Engineer: The target is a YcfA-like protein: MSKLPVISGKECIKALKKVGFVVFRQRGSHITMIREDPQCQVTIPNHKTVAKGTLRAIIRQADLTVDEFTKLL

The starting binder is a nanobody: QVQLVESGGGSVQAGGSLRLSCAASGKTSSIRIYGWFRQAPGKEREGVAALAGKYGGTYYADSVKGRFTVSLDNAKNTVYLQMNSLKPEDTALYYCAAVTRSGSLGGYDPKDFYWGQGTQVTVSA

The two are predicted to dock like this:
Amino acid sequence: MSKLPVISGKECIKALKKVGFVVFRQRGSHITMIREDPQCQVTIPNHKTVAKGTLRAIIRQADLTVDEFTKLL
Amino acid sequence: QVQLVESGGGSVQAGGSLRLSCAASGKTSSIRIYGWFRQAPGKEREGVAALAGKYGGTYYADSVKGRFTVSLDNAKNTVYLQMNSLKPEDTALYYCAAVTRSGSLGGYDPKDFYWGQGTQVTVSA
């Protein structure tokens, strides 16, 4: 079983860019990213540390396992 | 490799409509995402609407859902932004953007983005 990493919003954004997400919009500290295929929209809090529950939701919404996501870091 | 030219900006009263056009030329078959972005004075550029490629759909900022519609005319390689029920808050320089795929791996980087010159939209109360 893969452990959920402790990462920043910037690290999360960088990882998601590797699998086809692009930044669409920033509103305050929140950054919306979109992906063409499979179609997806996620919102990333651009904080020093992304809360574990929030990160888990982002990974699930991006249709990734924790293992797959961790390999992008 | 891709050139984008916007048109259709202008001044309109609140409640009015405008239609922006963005003509793409060059290696347009490589485009995966068309987007409309806007930047108001003193604010960061933000996405307004996007149309994701052959298999994707549309995305809208919450502030414009139900009022703006993005569409693509494939025959003309032209993307449109229909803006209805305009508000003073919509006042901004509107940019067309295109994202291409630079390699076989599926990721994007800054060199995969192409931008138009921008077209001004001004909405008066």

Where is the site?

Analyst: It spans the target's helical Lys17, strand residues Val22 to Arg27, Ile34, Arg35, Cys40 and Gln41, and loop residues Gly20, Phe21, Glu36 and Gln39. Numbering is sequential along each chain, not by an antibody scheme. Every structure and binding outcome here is a prediction, with no measured affinity behind it.

Engineer: What do I33M in the binder's CDR1 and A52H in CDR2 do?

Analyst: The starting design has no reliable pose, so the old contacts are unknown. Predicted affinity decreases. The mutant cannot be placed either, leaving the cause open.

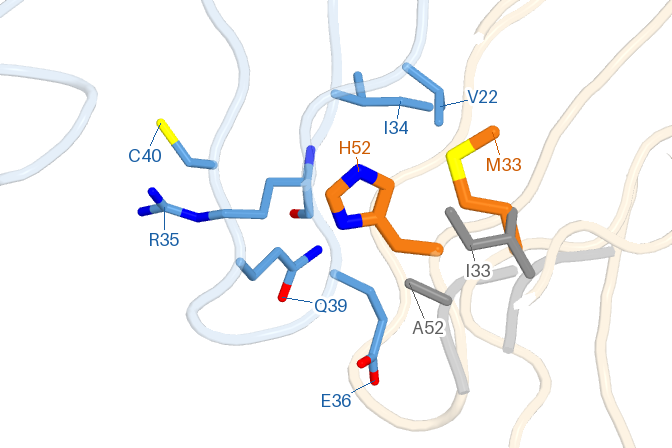
A52H and I33M near target Val22, Ile34 and Glu36, with old side chains gray, new ones orange and target residues blue. Dashes in these pictures mark polar contacts in a single prediction; some don't hold up in repeat predictions, and the text doesn't count them.

Engineer: And R32H, G57N and R101G, one in each CDR?

Analyst: Again the old contacts are unknown, and the result is a predicted loss. Two arginines go, but without a pose I cannot blame charge. The start remains the working design.

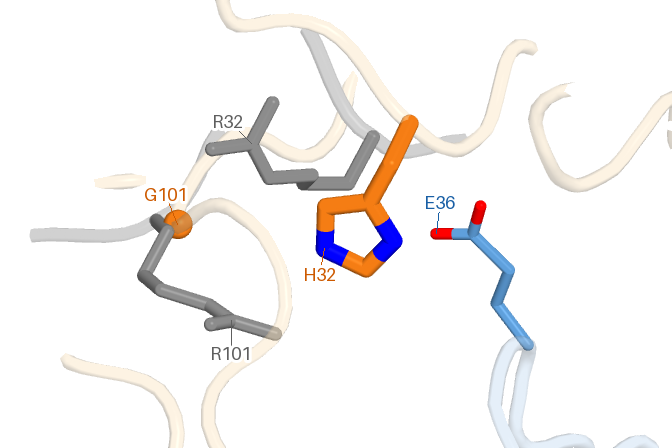
R32H and R101G with target Glu36.

Engineer: What about Y34L in CDR1 with D112F in CDR3?

Analyst: Neither old residue has known partners. The modelled interaction gets stronger, and this becomes the working design. A pose emerges with Phe112 against target Val22 and Phe24, while Leu34 makes no consistent contact. A ring plausibly suits that hydrophobic patch better than a carboxylate, though either substitution could contribute.

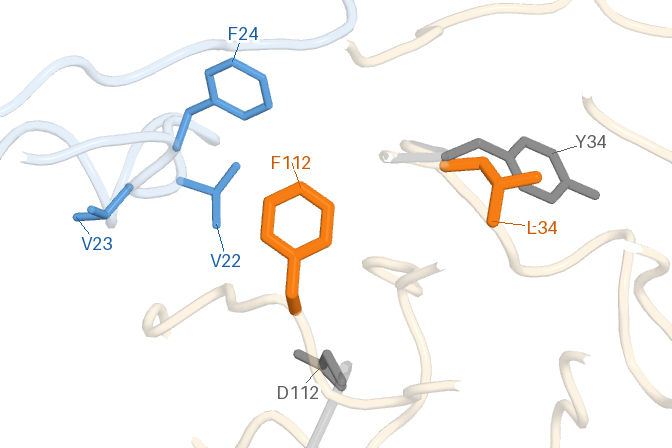
D112F and Y34L with target Val22, Val23 and Phe24, the old binder overlaid on the new pose.

Engineer: How do R32Y, I33P and G53R fare?

Analyst: Binder Arg32 forms a salt bridge with target Glu36, Gly53 grazes that glutamate, and Ile33 rests on target Ile34. Predicted affinity decreases sharply, and the pose becomes uncertain. Tyrosine cannot replace the charge pair, and proline may distort CDR1.

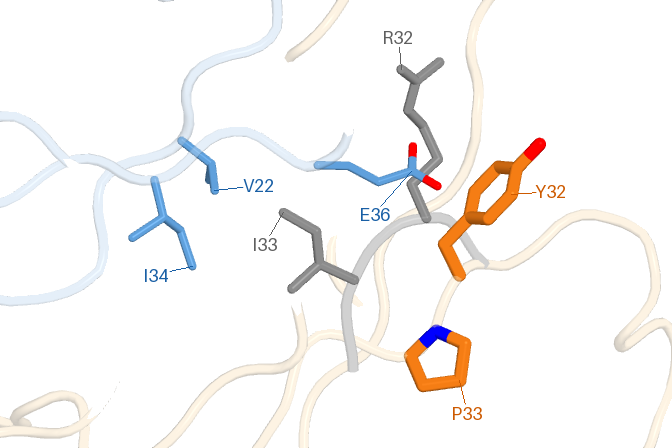
R32Y and I33P overlaid on the earlier pose, with target Val22, Ile34 and Glu36.

Engineer: What happens with K54R and P110D?

Analyst: Binder Lys54 has no regular partner, and Pro110 lies against target Lys17. The prediction is essentially unchanged, so the working design stays. Asp110 still meets Lys17, but binder Asp109 loses its salt bridge to it, so the added acid may bring no net benefit.

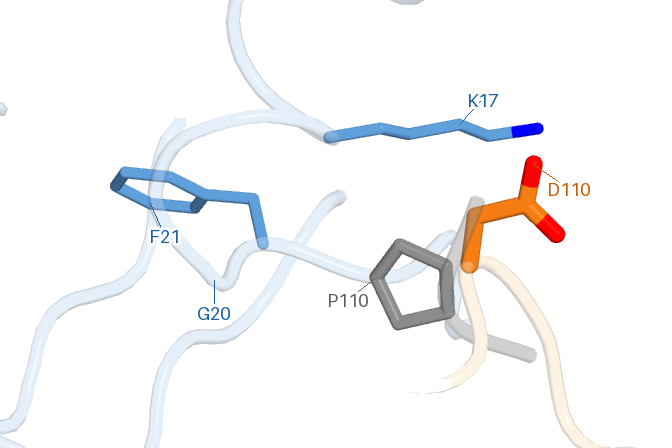
P110D beside target Lys17, Gly20 and Phe21.

Engineer: And I33V with T58N?

Analyst: Binder Ile33 contacts target Ile34, and Thr58 in CDR2 brushes target Gln39. This mutant is expected to be a much weaker binder, with no dependable pose. Valine may be too short to cover Ile34, but Asn58 could also be responsible.

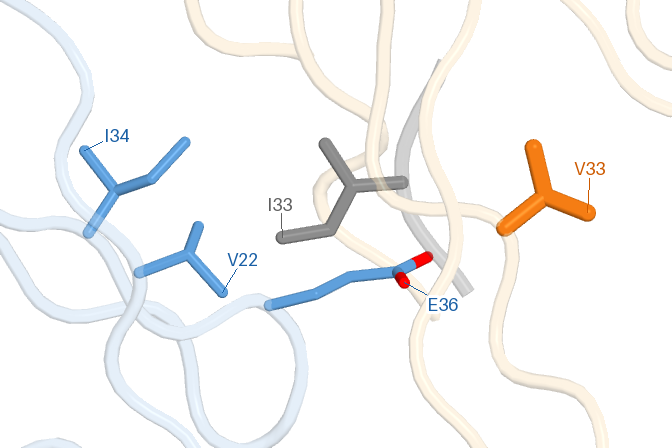
I33V near target Val22, Ile34 and Glu36.

Engineer: What of A52V, L105T and Y108L?

Analyst: Binder Ala52 sits against target Glu36. In CDR3, Leu105 has no lasting contact and Tyr108 skims target Lys17. The mutant outperforms in silico, and all three carry forward. Val52 keeps the Glu36 contact, while Thr105 and Leu108 hold none consistently. Valine may fill the space better, though its share is not isolated.

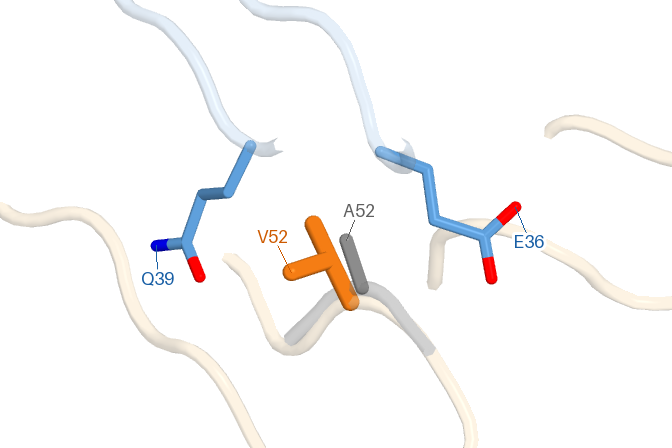
A52V beside target Glu36 and Gln39.

Engineer: How about Y55T with P110D?

Analyst: Binder Tyr55 in CDR2 has no firm contact, while Pro110 now lies against target Lys17, Gly20 and Val22. The modelled interaction gets weaker. Thr55 grazes target Gln39, Asp110 keeps only Val22, and binder Phe112 leaves target Phe24. Looser CDR3 packing may be the cost.

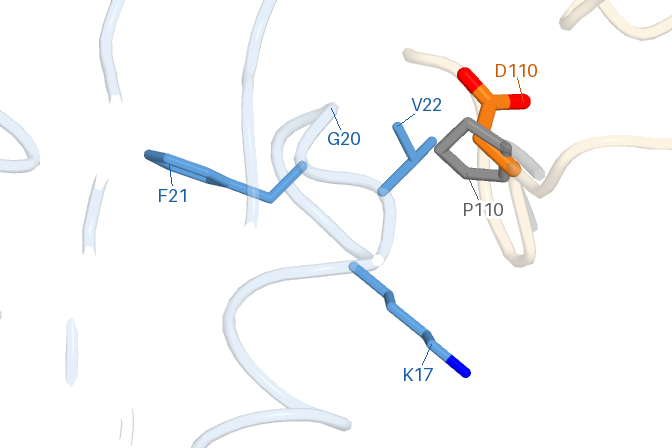
P110D with target Lys17, Gly20, Phe21 and Val22.

Engineer: Suppose K111R joins Y55T and P110D?

Analyst: Binder Lys111 only brushes target Val22, and the other two start as before. This also underperforms in silico. Thr55 skims target Gln39, neither Asp110 nor Arg111 holds a contact, and Phe112 again loses target Phe24, suggesting that CDR3 sits less snugly.

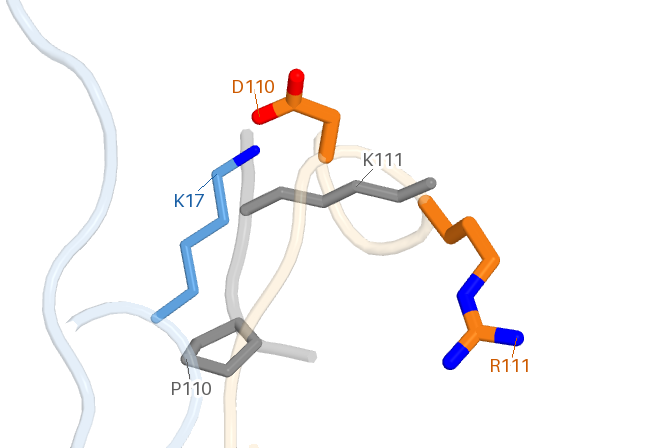
P110D and K111R with target Lys17, the old binder overlaid on the new pose.

Engineer: And P110D and K111R with F113S?

Analyst: Binder Pro110 and Lys111 start from those same contacts, and Phe113 has no stable partner. Here there is a predicted gain, giving a new working design. Asp110 meets target Lys17, a reasonable neighbor for an acid, Arg111 grazes target Val22, and Ser113 stays unengaged. The previous mutant shares two substitutions, so adding Ser113 or keeping Tyr55 seems to matter, but the contacts do not show why.

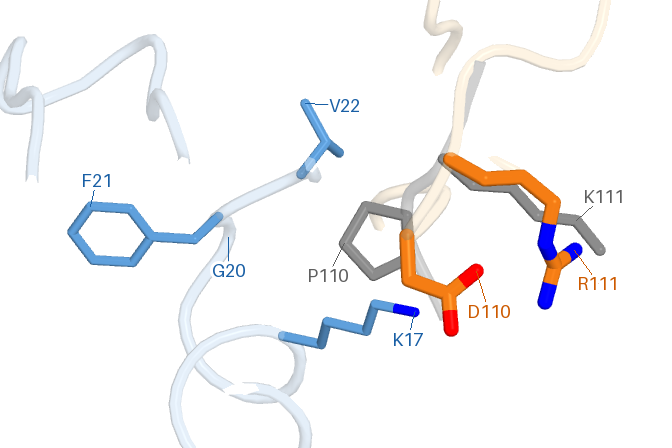
P110D and K111R near target Lys17, Gly20, Phe21 and Val22.

Engineer: What do A50L and V52Q do in CDR2?

Analyst: Binder Ala50 nestles against target Phe24, and Val52 against target Glu36. The predicted loss is large, and no trustworthy pose remains. Both replacements are longer and may crowd a close fit.

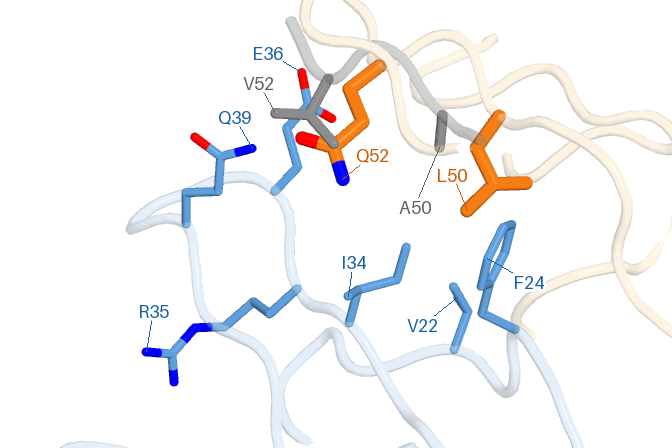
V52Q and A50L near target Phe24, Ile34 and Glu36.

Engineer: And A50Q, G57N and L108V?

Analyst: Besides Ala50's contact with target Phe24, binder Gly57 lightly touches target Gln39, and Leu108 target Gly20. The modelled interaction gets much weaker and the pose is unresolved. Polar glutamine and hydrophobic leucine both accompany losses at position 50, hinting at a size limit, although neither appears alone.

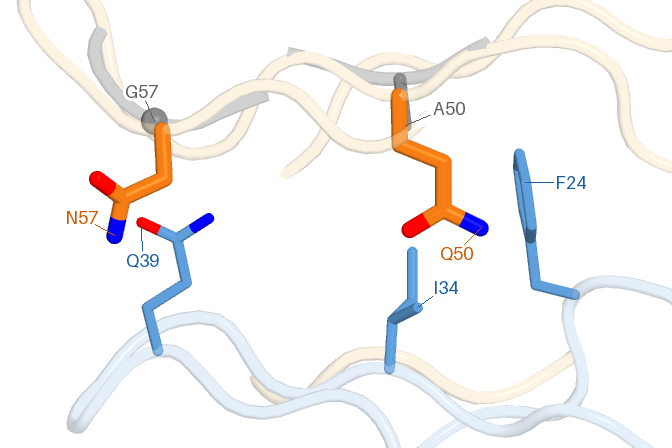
G57N and A50Q overlaid on the earlier pose, with target Phe24, Ile34 and Gln39.

Engineer: What about Y55T with Y59F?

Analyst: Binder Tyr55 has no regular partner. Tyr59 lies against target Ile34, Gln39, Cys40 and Gln41, and hydrogen-bonds to the backbone of target Arg35 and Cys40. Predicted affinity increases, and both substitutions join the working design. Phe59 keeps the packing without those bonds, and Thr55 stays free. Binder Arg32 gains a hydrogen bond to the target's Gly20 backbone, while Phe112 loses target Phe24. Perhaps shedding the hydroxyl, which is costly to bury, lets the binder settle differently.

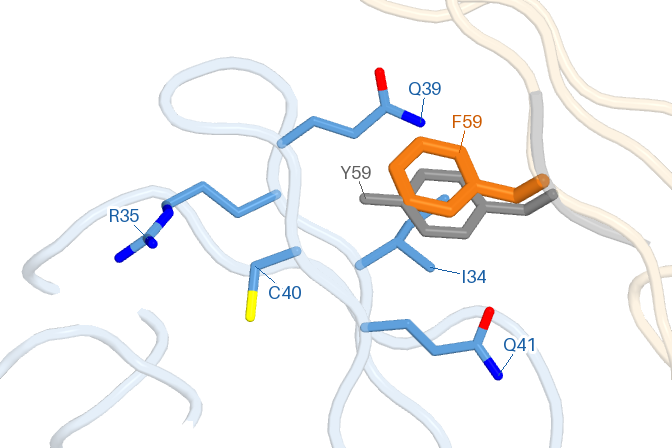
Y59F with target Ile34, Arg35, Gln39, Cys40 and Gln41.

Engineer: How do F59Y, T100V and R101F compare?

Analyst: Binder Phe59 has the packing just described, while Thr100 and Arg101 in CDR3 hold no contact. The mutant underperforms badly in silico. Tyr59 regains its hydrogen bonds, and Val100 and Phe101 find no partner. Binder Arg38 comes close to target Arg27, which may add repulsion.

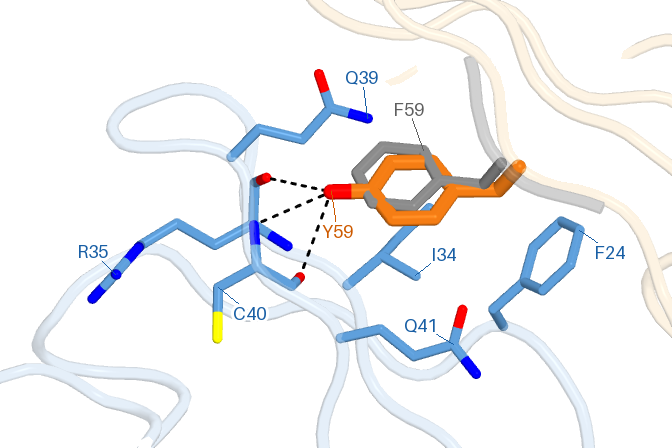
F59Y with target Phe24, Ile34, Arg35 and Cys40.

Engineer: And F59Y with R101E?

Analyst: From the same packed Phe59 and unengaged Arg101, predicted affinity decreases steeply. Tyr59's hydrogen bonds return, as does binder Phe112's contact with target Phe24, but binder Arg32 loses its bond to target Gly20. Glu101 has no partner, so any effect of the charge reversal is probably indirect.

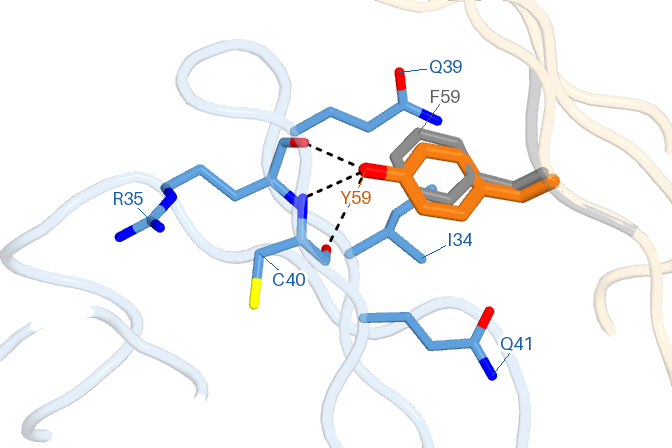
F59Y beside target Ile34, Arg35, Gln39 and Cys40.

Engineer: What happens with R32H, G57N and R111V?

Analyst: Binder Arg32 pairs with target Glu36 and bonds to the target's Gly20 backbone. Gly57 and Arg111 just graze target Gln39 and Val22, respectively. The result is a large predicted loss, with no credible pose. Histidine, shorter and mostly neutral, is unlikely to do both of Arg32's jobs, though Asn57 also recurs in weaker mutants.

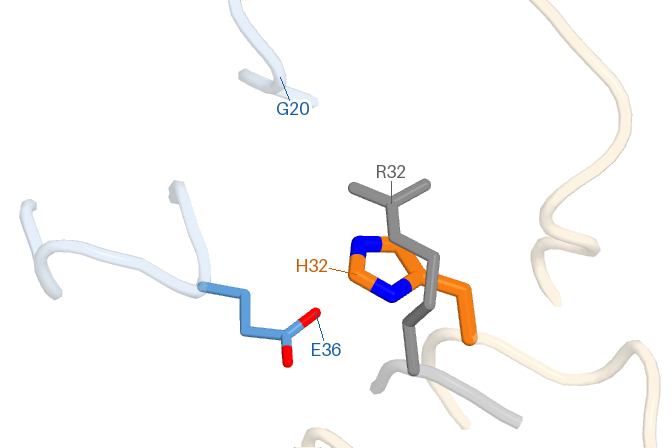
R32H with target Gly20 and Glu36.

Engineer: What of F59Y with S113A?

Analyst: Binder Phe59 sits by target Ile34 and Gln39 to Gln41, and Ser113 has no partner. A far weaker binder is expected. Tyr59 remakes its hydrogen bonds, Ala113 stays unengaged, and binder Lys54 gains contact with target Glu36. These contacts do not explain the drop.

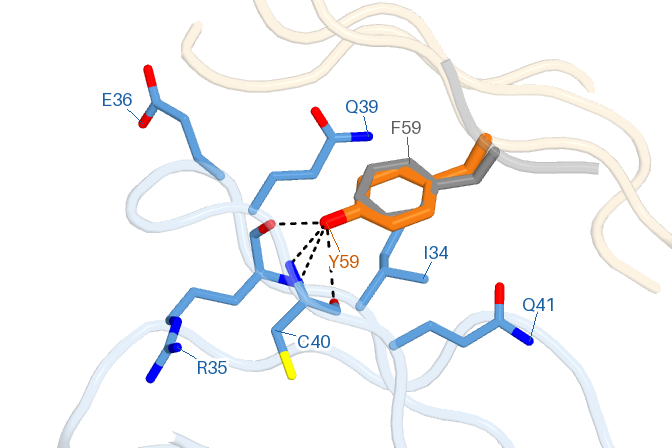
F59Y near target Ile34, Arg35, Glu36 and Cys40.

Engineer: And K54R with F59Y?

Analyst: Binder Lys54 has no consistent contact, and Phe59 starts as before. The modelled interaction gets weaker. Arg54 skims target Glu36 and Asp37, and Tyr59 bonds to the backbone again, but Arg32 loses target Gly20. Every return to tyrosine accompanies a predicted loss, which suggests phenylalanine fits better, although other substitutions always come along.

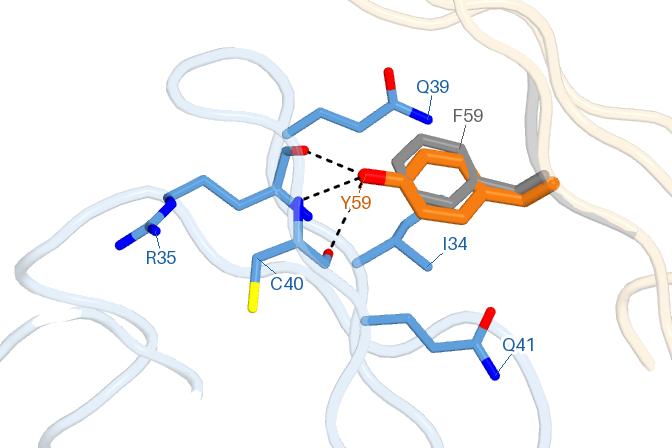
F59Y with target Ile34, Arg35, Cys40 and Gln41.

Engineer: What do D110S, R111K and F112L do?

Analyst: Binder Asp110 rests against target Lys17, Arg111 brushes target Val22, and Phe112 covers that valine. Predicted affinity decreases greatly, and the pose is no longer clear. Removing both the ring and the acid plausibly loosens CDR3's hold.

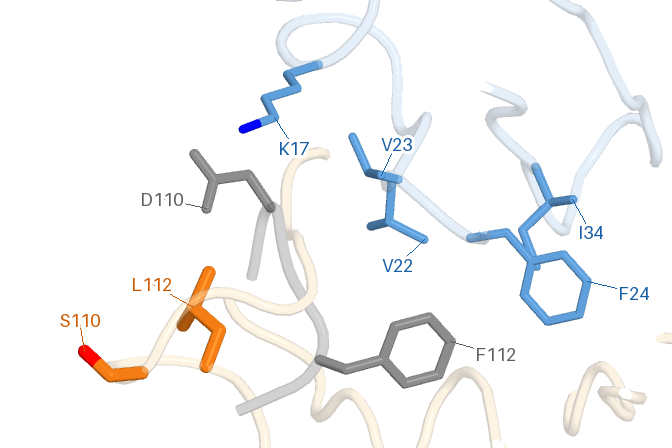
F112L and D110S overlaid on the earlier pose, with target Lys17, Val22 and Phe24.

Engineer: Which design comes out best overall?

Analyst: The working design with Y34L, A52V, Y55T, Y59F, L105T, Y108L, P110D, K111R, D112F and F113S. It has a well-defined modelled interface and is expected to be a far stronger binder than the start: QVQLVESGGGSVQAGGSLRLSCAASGKTSSIRILGWFRQAPGKEREGVAALVGKTGGTFYADSVKGRFTVSLDNAKNTVYLQMNSLKPEDTALYYCAAVTRSGSTGGLDDRFSYWGQGTQVTVSA

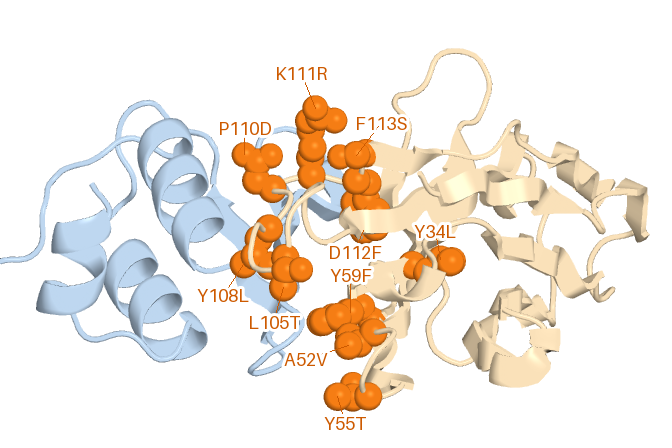
The final complex, with the target pale blue, the binder pale orange and side chains that differ from the start as orange spheres.

Engineer: So what does this target want from a binder?

Analyst: The predictions favor hydrophobic cover for its strands: binder Phe112 and Val99 on target Val22, Phe37 and a small Ala50 on target Phe24, and Ile33 and Phe59 on target Ile34. Around these, they favor complementary charges, with binder Arg32 at target Glu36, framework Glu46 at target Arg25, and, less certainly, Asp110 near target Lys17. A compact binder Val52 also meets Glu36. The binder's backbone adds hydrogen bonds, from Gly47 to target Phe24 and Arg25 and from Thr58 to target Gln39, though the framework positions are never varied.

Since the substitutions come in groups, the cautions are tentative. The predictions argue against replacing binder Arg32, Ile33 or Phe112, putting long side chains at 50 or 52, placing asparagine at 57, or removing Arg101 despite its lack of contacts. At 59 they favor the plain ring over tyrosine, even though tyrosine makes more hydrogen bonds.